The target was the Antitoxin Xre/MbcA/ParS-like toxin-binding domain-containing protein from Thauera.

Target sequence: MLEAGEDAKRLILAGDDMLTVSVAAALTGCSVYELSRRRRSNLVLALSVLPGEGVGAYRFPAFQFEPRVCEVMPQLLALIGPGRAWQLYDFLRHPEPLLQGCIPLDLLRCGRAAEVMHVARSAARLEQGAH

Starting nanobody, numbered sequentially along the chain: QVQLQESGGGLVQPGGSLRLSCAASGDISSFDLTGWYRQSPGKQRELVATIEGDGRTYHVYSVKGRFTISRENAKNAWYLQMNSLKPEDTGVYYCHAMTDDDSSSWGQGTQVTVSS

This is the structural model for those sequences.
């Protein structure tokens, strides 16, 4: 990732849909400590510009807490695995050829989670070379 | 311990507006997060909007563009401007505050009814 990619990440994380830990904890009804524990355990999607930045550098995309999205987030996080938060974010936010150019997040919001999960499993196997 | 009191609730027709106020009994400048929650009939209490000490706001998807949170530290108060009200906005609205040590304070709630 070149320096320009870090600047793009900074712009994304400055958006009003990228929650601090305090706001995300308020939204989910848990303590800041519990949300931080979920982040460390790969139980919630959290993004930072660089790995290993302080805890205050993480932002939590708000879309993951919407009812139709939150239902599948544990499965998506488990599928992608720890340390790949940006890959999951990018998958959810960009047009996917295997979904006929639809944005996976939009399909989740419309109740088409099964289609999204099928493609996510296929993409994960190809990236892992799982044979 | 800081006490919170809501005001501004009431009965309104769909499409109408209300402005909720939360008054705190003490200095709110140390509150990291202040906000509004609501509890609709048959549902759990849910977040509506937050405003952090530095002025950064968040509004949940269902109210974004219709509701606006604001905060006046000098008056120890924060507000929720609710426009384009819908029947599904009916519920008891609570103000909430959280300090940097993760302590919470809640108001007693104010009823908002959007009748149709």
């Amino acid at each position: 990732m070149l320096e320009a990619g870090e600047d793009a990440k900074r712009l994304i994380l400055a958006g009003d849909d990228m929650l601090t830990v305090s706001v995300a904890a308020a939204l989910t009804g848990c303590s800041v400590y519990e949300l931080s524990r979920r982040r460390r355990s790969n139980l919630v999607l959290a993004l930072s510009v660089l790995p290993g930045e302080g805890v205050g550098a993480y932002r939590f995309p708000a879309f993951q807490f919407e009812p139709r999205v939150c239902e599948v987030m544990p499965q998506l996080l488990a599928l992608i695995g720890p340390g790949r938060a940006w890959q999951l974010y990018d998958f959810l936010r960009h047009p996917e050829p295997l979904l006929q150019g639809c944005i996976p997040l939009d399909l989740l919001r419309c109740g088409r989670a099964a289609e999204v999960m099928h493609v996510a499993r296929s993409a994960a196997r190809l990236e892992q070379g799982a044979h | 311990q800081v006490q919170l009191q809501e005001s501004g609730g009431g009965l309104v027709q769909p499409g109408g507006s209300l402005r909720l106020s939360c008054a705190a009994s003490g200095d709110i400048s140390s509150f990291d997060l202040t906000g509004w929650y609501r509890q609709s009939p048959g549902k759990q209490r849910e977040l509506v909007a937050t405003i952090e000490g530095d002025g950064r706001t968040y509004h949940v998807y269902s109210v974004k563009g219709r509701f606006t949170i604001s905060r006046e530290n000098a008056k120890n108060a924060w507000y929720l401007q609710m426009n384009s009200l819908k029947p599904e906005d009916t519920g008891v609205y609570y103000c909430h505050a959280m300090t940097d040590d993760d302590s919470s304070s809640w108001g007693q709630g104010t009823q908002v009814t959007v009748s149709s």

All structures and effects on binding described here were computed predictions, not laboratory measurements.

## Candidate 1: position 58

The CDR2 substitution p.Tyr58Pro was predicted to diminish binding sharply. The tyrosine had rested against target Leu19, Val23, Leu27 and Ala62, whereas the variant had no reliable placement. Proline probably covered too little of this hydrophobic patch, and may also have strained the backbone.

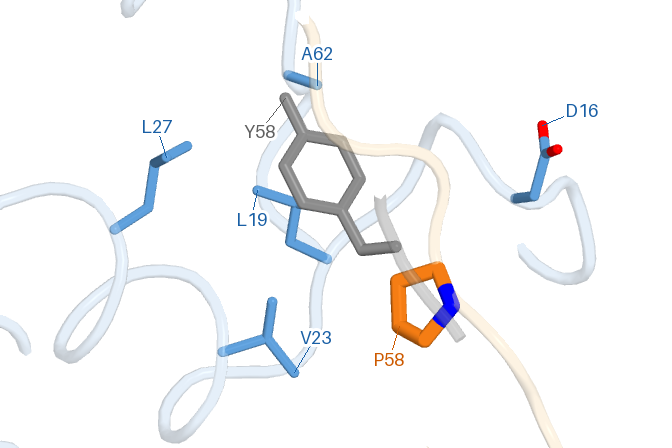
p.Tyr58Pro near target Leu19, Val23 and Leu27, with the old side chain gray, the new one orange and target residues blue. In every panel, a dashed line is a polar contact in that particular model; the description keeps to bonds found in a majority of the models.

## Candidate 2: positions 50 and 57

Predicted binding was reduced by p.Thr50Ile + p.Thr57Ser. These CDR2 threonines had only grazed target Val23 and Asp16, respectively. Such faint contacts did not explain why the variant could not be placed with confidence.

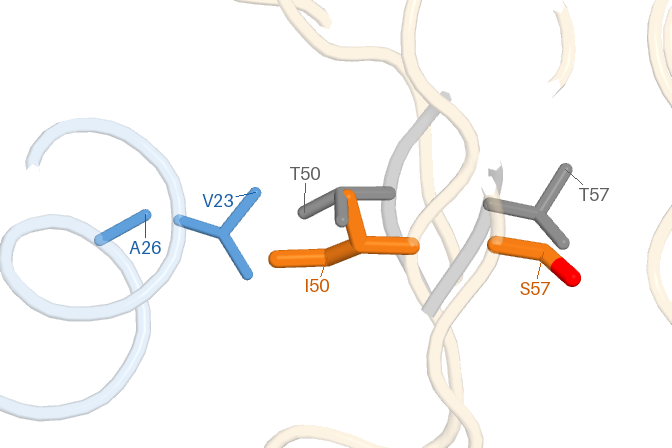
p.Thr50Ile + p.Thr57Ser with target Val23 and Ala26.

## Candidate 3: positions 33 and 52

With p.Leu33Thr + p.Glu52Pro, predicted binding was greatly reduced. Leu33 in CDR1 had lain against target Ser22 and Val23, while Glu52 in CDR2 had hydrogen-bonded to target Thr20 and touched Val23. No dependable complex emerged, plausibly because threonine offered less nonpolar surface and proline could not make that bond.

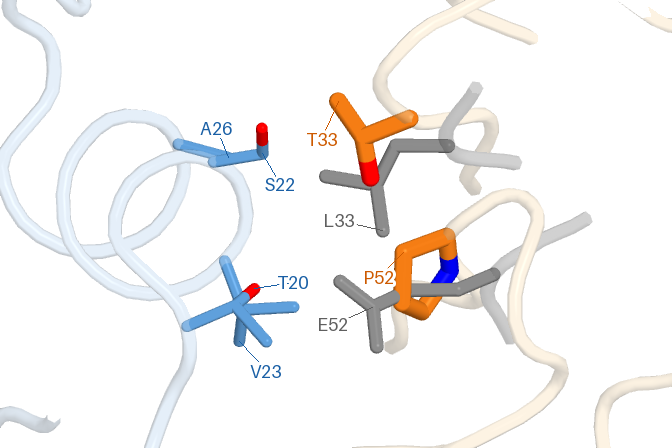
p.Leu33Thr + p.Glu52Pro beside target Thr20, Ser22 and Val23.

## Candidate 4: position 101

In CDR3, p.Asp101Glu was predicted to boost binding. Aspartate had made no consistent contact, but glutamate reached target Val32. Since the charge was the same, the extra methylene probably supplied useful reach. This candidate became the parent.

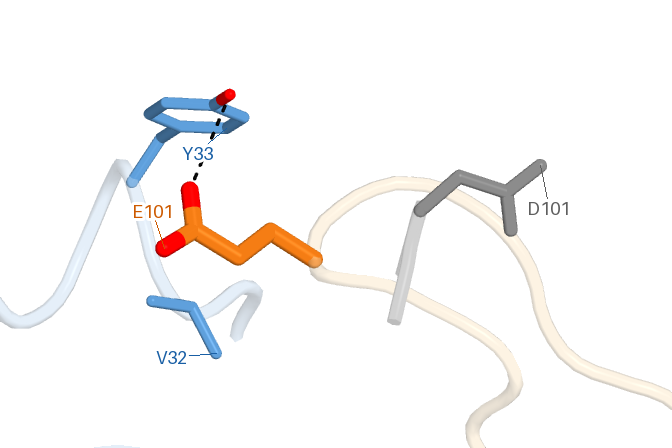
p.Asp101Glu near target Val32 and Tyr33.

## Candidate 5: positions 56, 58 and 102

The combination p.Arg56Ser + p.Tyr58Asn + p.Asp102Gly was predicted to diminish binding severely. In the parent, Arg56 of CDR2 had hydrogen-bonded to the target backbone at Gly15 and Met18, Tyr58 had covered the hydrophobic patch, and Asp102 of CDR3 had touched target Tyr33. All three side chains shrank and the binding position became uncertain, so no single cause stood out.

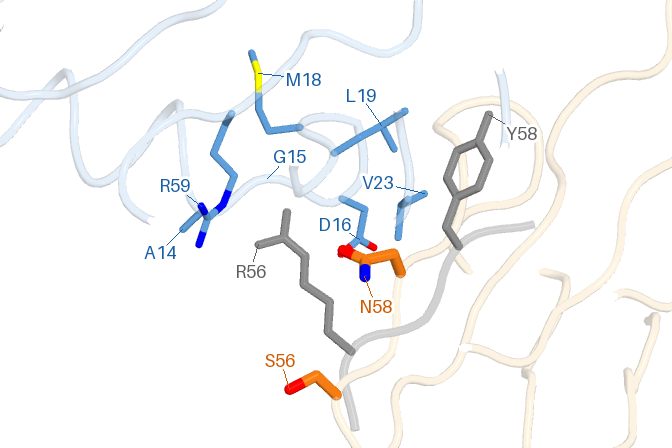
p.Arg56Ser and p.Tyr58Asn with target Gly15, Met18, Leu19 and Val23.

## Candidate 6: positions 56 and 102

For p.Arg56Ser + p.Asp102Glu, predicted binding was reduced. Glu102 kept the contact with target Tyr33, and binder Met98 gained contacts with target Ser22, Ala25 and Ala26, but Ser56 had no stable partner. Losing the arginine's hydrogen bonds may have outweighed any relief from its like-charged neighbor, target Arg59.

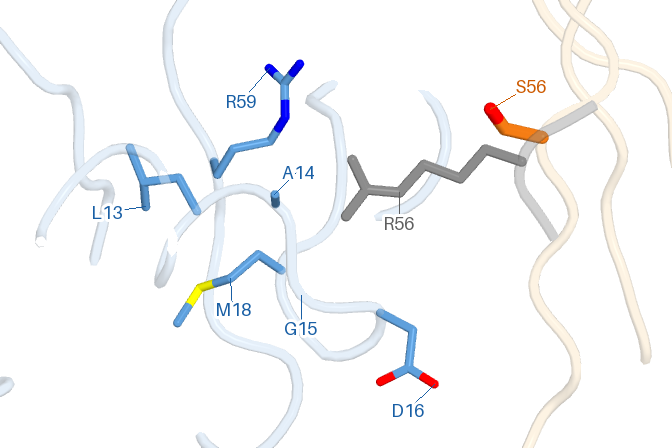
p.Arg56Ser near target Gly15, Met18 and Arg59.

## Candidate 7: positions 33 and 58

The pair p.Leu33Tyr + p.Tyr58Arg left predicted binding much reduced. Both original side chains had met target Val23, and the variant found no convincing orientation. Tyrosine may have crowded the target helix, while arginine brought charge to a nonpolar patch.

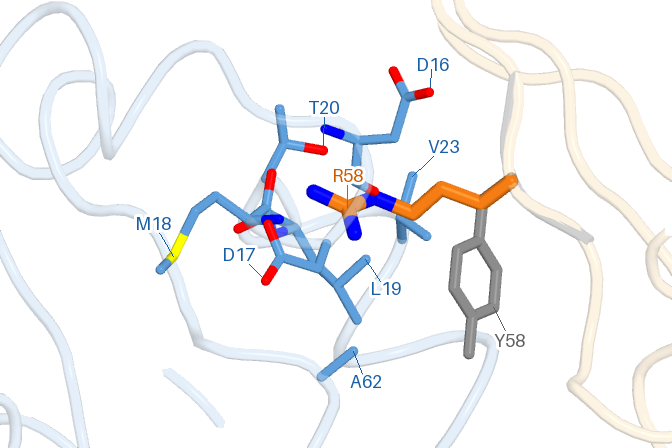
p.Tyr58Arg, laid onto the parent's pose, with target Leu19, Thr20 and Val23.

## Candidate 8: position 56

On its own, p.Arg56Gln was predicted to diminish binding markedly, and no trustworthy complex was obtained. Glutamine can donate hydrogen bonds, but it is shorter than arginine and uncharged. Arginine's reach to the backbone of target Gly15 and Met18 therefore seemed to matter, despite the nearby target Arg59.

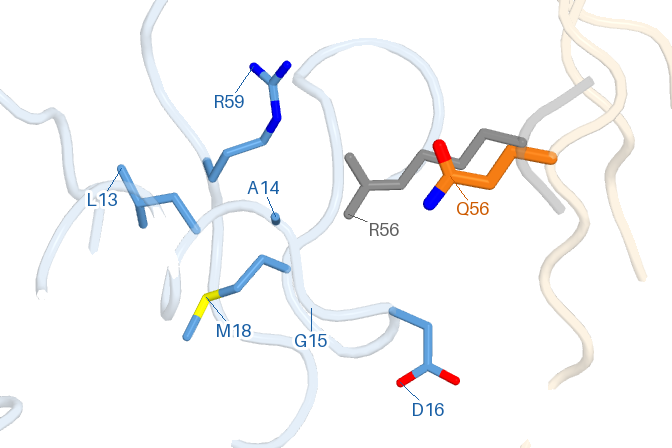
p.Arg56Gln beside target Gly15, Met18 and Arg59.

## Candidate 9: positions 56, 58 and 98

Predicted binding was heavily reduced with p.Arg56Asn + p.Tyr58Asp + p.Met98Lys. Besides removing the arginine, these substitutions put charges where Tyr58 had met the hydrophobic patch and where Met98 of CDR3 had touched target Val32. Burying a charge is costly, which may partly explain why the variant had no settled position.

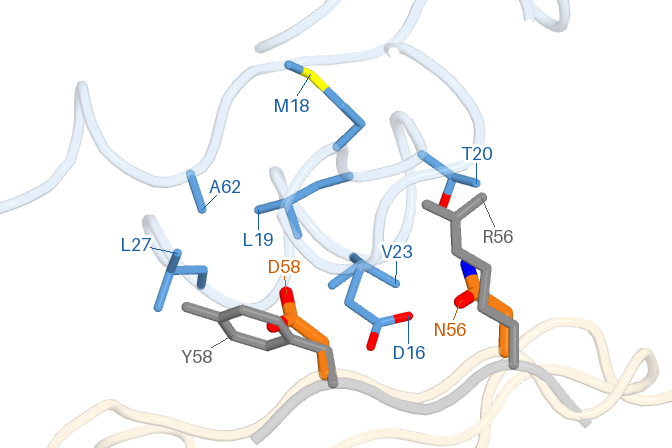
p.Arg56Asn and p.Tyr58Asp, superimposed on the parent's pose, with target Met18, Leu19, Val23 and Leu27.

## Candidate 10: positions 58 and 98

Together, p.Tyr58Phe + p.Met98Thr were predicted to boost binding. Phe58 preserved the contacts with target Leu19, Val23 and Leu27, whereas Thr98 lost methionine's steady contact with target Val32. The ring's hydroxyl thus appeared dispensable, although the gain could not be assigned to either substitution. Both passed into the new parent.

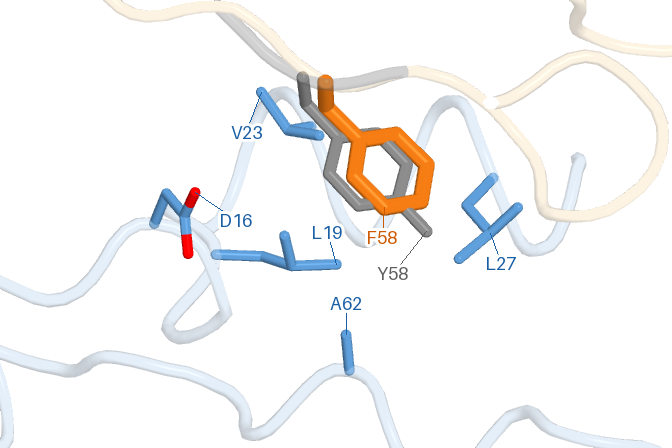
p.Tyr58Phe against target Leu19, Val23 and Leu27.

## Candidate 11: positions 52 and 58

With p.Glu52Leu + p.Phe58Asp came a steep reduction in predicted binding. Leucine could not reproduce the hydrogen bond to target Thr20, and aspartate replaced the ring on the hydrophobic patch with a charge. Either mismatch could have accounted for the lack of a credible complex.

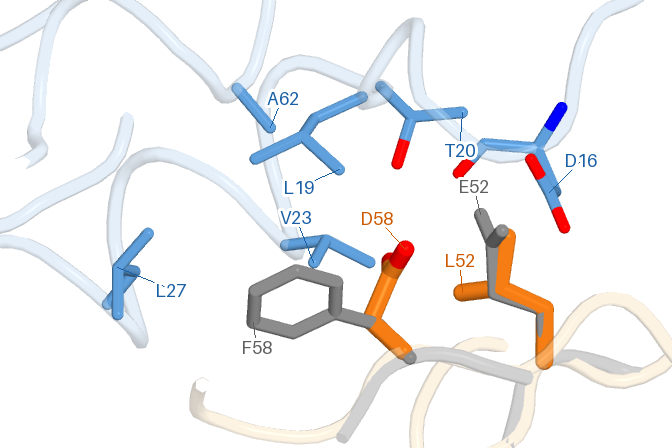
p.Glu52Leu + p.Phe58Asp, overlaid on the parent's pose, with target Leu19, Thr20, Val23 and Leu27.

## Candidate 12: positions 33 and 52

The substitutions p.Leu33Tyr + p.Glu52Asp were predicted to diminish binding substantially, and the nanobody's placement was unresolved. Aspartate kept the charge but may have fallen short of target Thr20. Tyrosine may have been too bulky for leucine's place against target Ser22 and Val23.

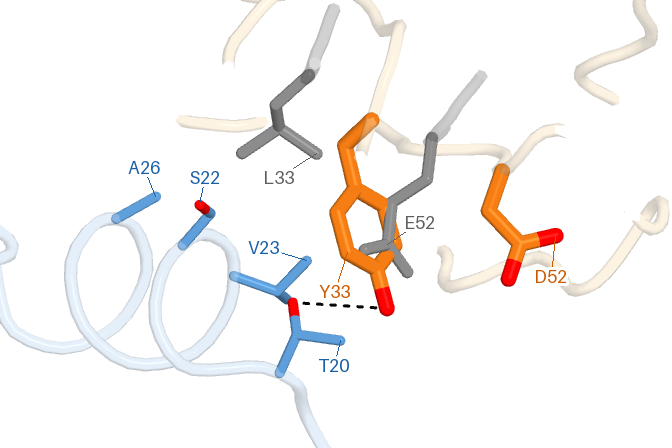
p.Leu33Tyr + p.Glu52Asp near target Thr20, Ser22 and Val23.

## Candidate 13: positions 32 and 102

Predicted binding was improved by p.Asp32Phe + p.Asp102Arg. Position 32 in CDR1 traded a hydrogen bond to target Ser22 for nonpolar contact with target Val32. Arg102 lay against target Tyr33, which Asp102 had not held steadily in this parent.

Elsewhere, framework Tyr37 gained a hydrogen bond to the backbone of target Ala26, and binder Glu101 gained side-chain contact and a backbone-to-backbone hydrogen bond with target Val32. The pair seemed to seat the nanobody more closely, and both substitutions were carried forward.

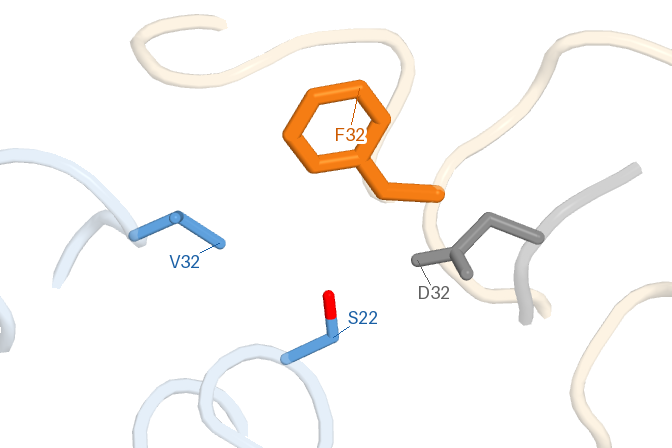
p.Asp32Phe with target Ser22 and Val32.

## Candidate 14: position 31

In CDR1, p.Phe31Ile was predicted to diminish binding. Neither side chain touched the target consistently, yet binder Phe32 lost target Val32, Tyr37 lost its bond to target Ala26, and Glu52 lost nonpolar contact with target Thr20. The effect was probably indirect, through the shape of the loop.

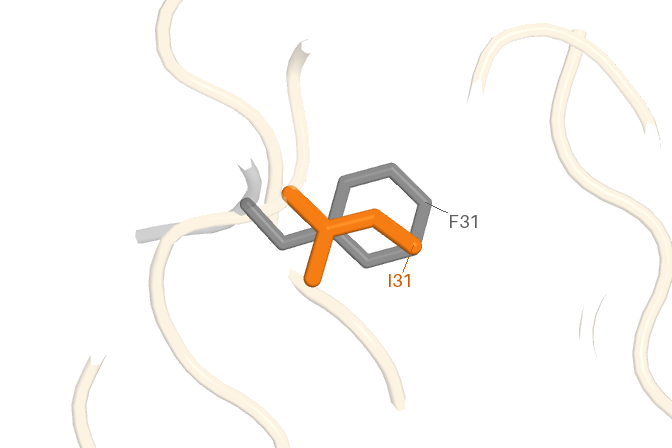
p.Phe31Ile, with the parent laid onto the new pose and no target residue close enough to be drawn.

## Candidate 15: positions 31, 34 and 98

With p.Phe31Ile + p.Thr34Ile + p.Thr98Met, predicted binding was improved. The CDR1 positions 31 and 34 had no steady target contact before or after. Thr98 had only brushed target Val32, but the restored methionine settled against target Ala25 and Ala26, and binder Phe32 gained contact with target Ser22.

Because p.Phe31Ile alone had been unfavorable, the benefit presumably depended on one or both accompanying substitutions. All three entered the parent.

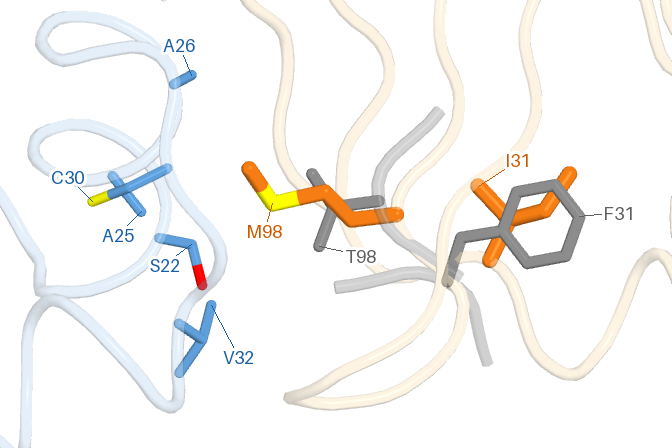
p.Thr98Met and p.Phe31Ile with target Ser22, Ala25, Ala26 and Val32.

## Candidate 16: position 33

Predicted binding was reduced by p.Leu33Thr. Threonine still touched target Ser22 and added a hydrogen bond to it, but lost target Val23. Binder Glu52 and Met98 also gained interactions with that serine. These additions apparently did not compensate for leucine's hydrophobic contact.

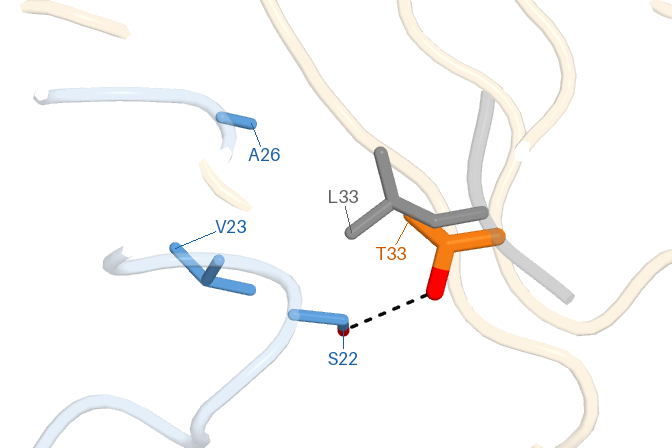
p.Leu33Thr beside target Ser22, Val23 and Ala26.

## The resulting design

Candidate 15 was the best overall, with a confidently modelled interface and predicted binding greatly improved over the start. It carried p.Phe31Ile + p.Asp32Phe + p.Thr34Ile + p.Tyr58Phe + p.Asp101Glu + p.Asp102Arg.

Final sequence: QVQLQESGGGLVQPGGSLRLSCAASGDISSIFLIGWYRQSPGKQRELVATIEGDGRTFHVYSVKGRFTISRENAKNAWYLQMNSLKPEDTGVYYCHAMTDERSSSWGQGTQVTVSS

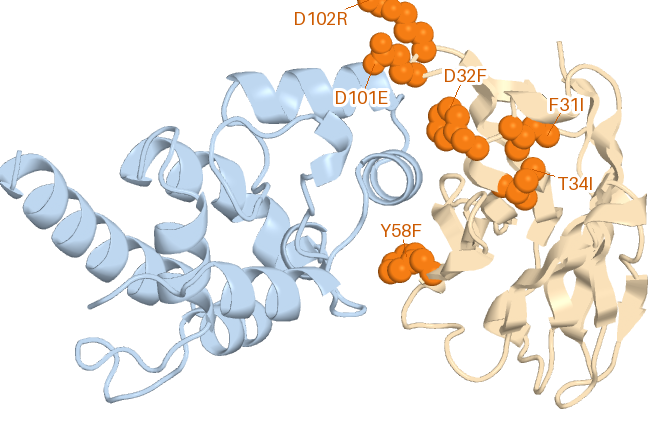
The final complex, with the target pale blue, the binder pale orange and side chains that differ from the start as orange spheres.

The predictions favored nonpolar cover for the target's helical surface and adjoining loop. Binder Phe58 met target Leu19 and Val23, Leu33 met Ser22 and Val23, Met98 met Ala25 and Ala26, and Phe32 met Ser22 and Val32. Framework Leu47 added contact with target Ala26 and Leu27.

Long side chains were favored at binder positions 101 and 102. Glu101 lay along target Val32 and Tyr33, hydrogen-bonding to both through the backbone, and Arg102 leaned on the same tyrosine. Binder Glu52 and Tyr37 supplied hydrogen bonds to target Thr20 and the Ala26 backbone. Arginine remained preferred at binder position 56, although its earlier hydrogen bonds were not evident in the final model.

The predictions argued against replacing binder Arg56, putting threonine at 33 or putting proline at 58. Tyrosine at 33, small polar or charged residues at 58, and replacements for Glu52 were also disfavored, though these were seen only in combinations.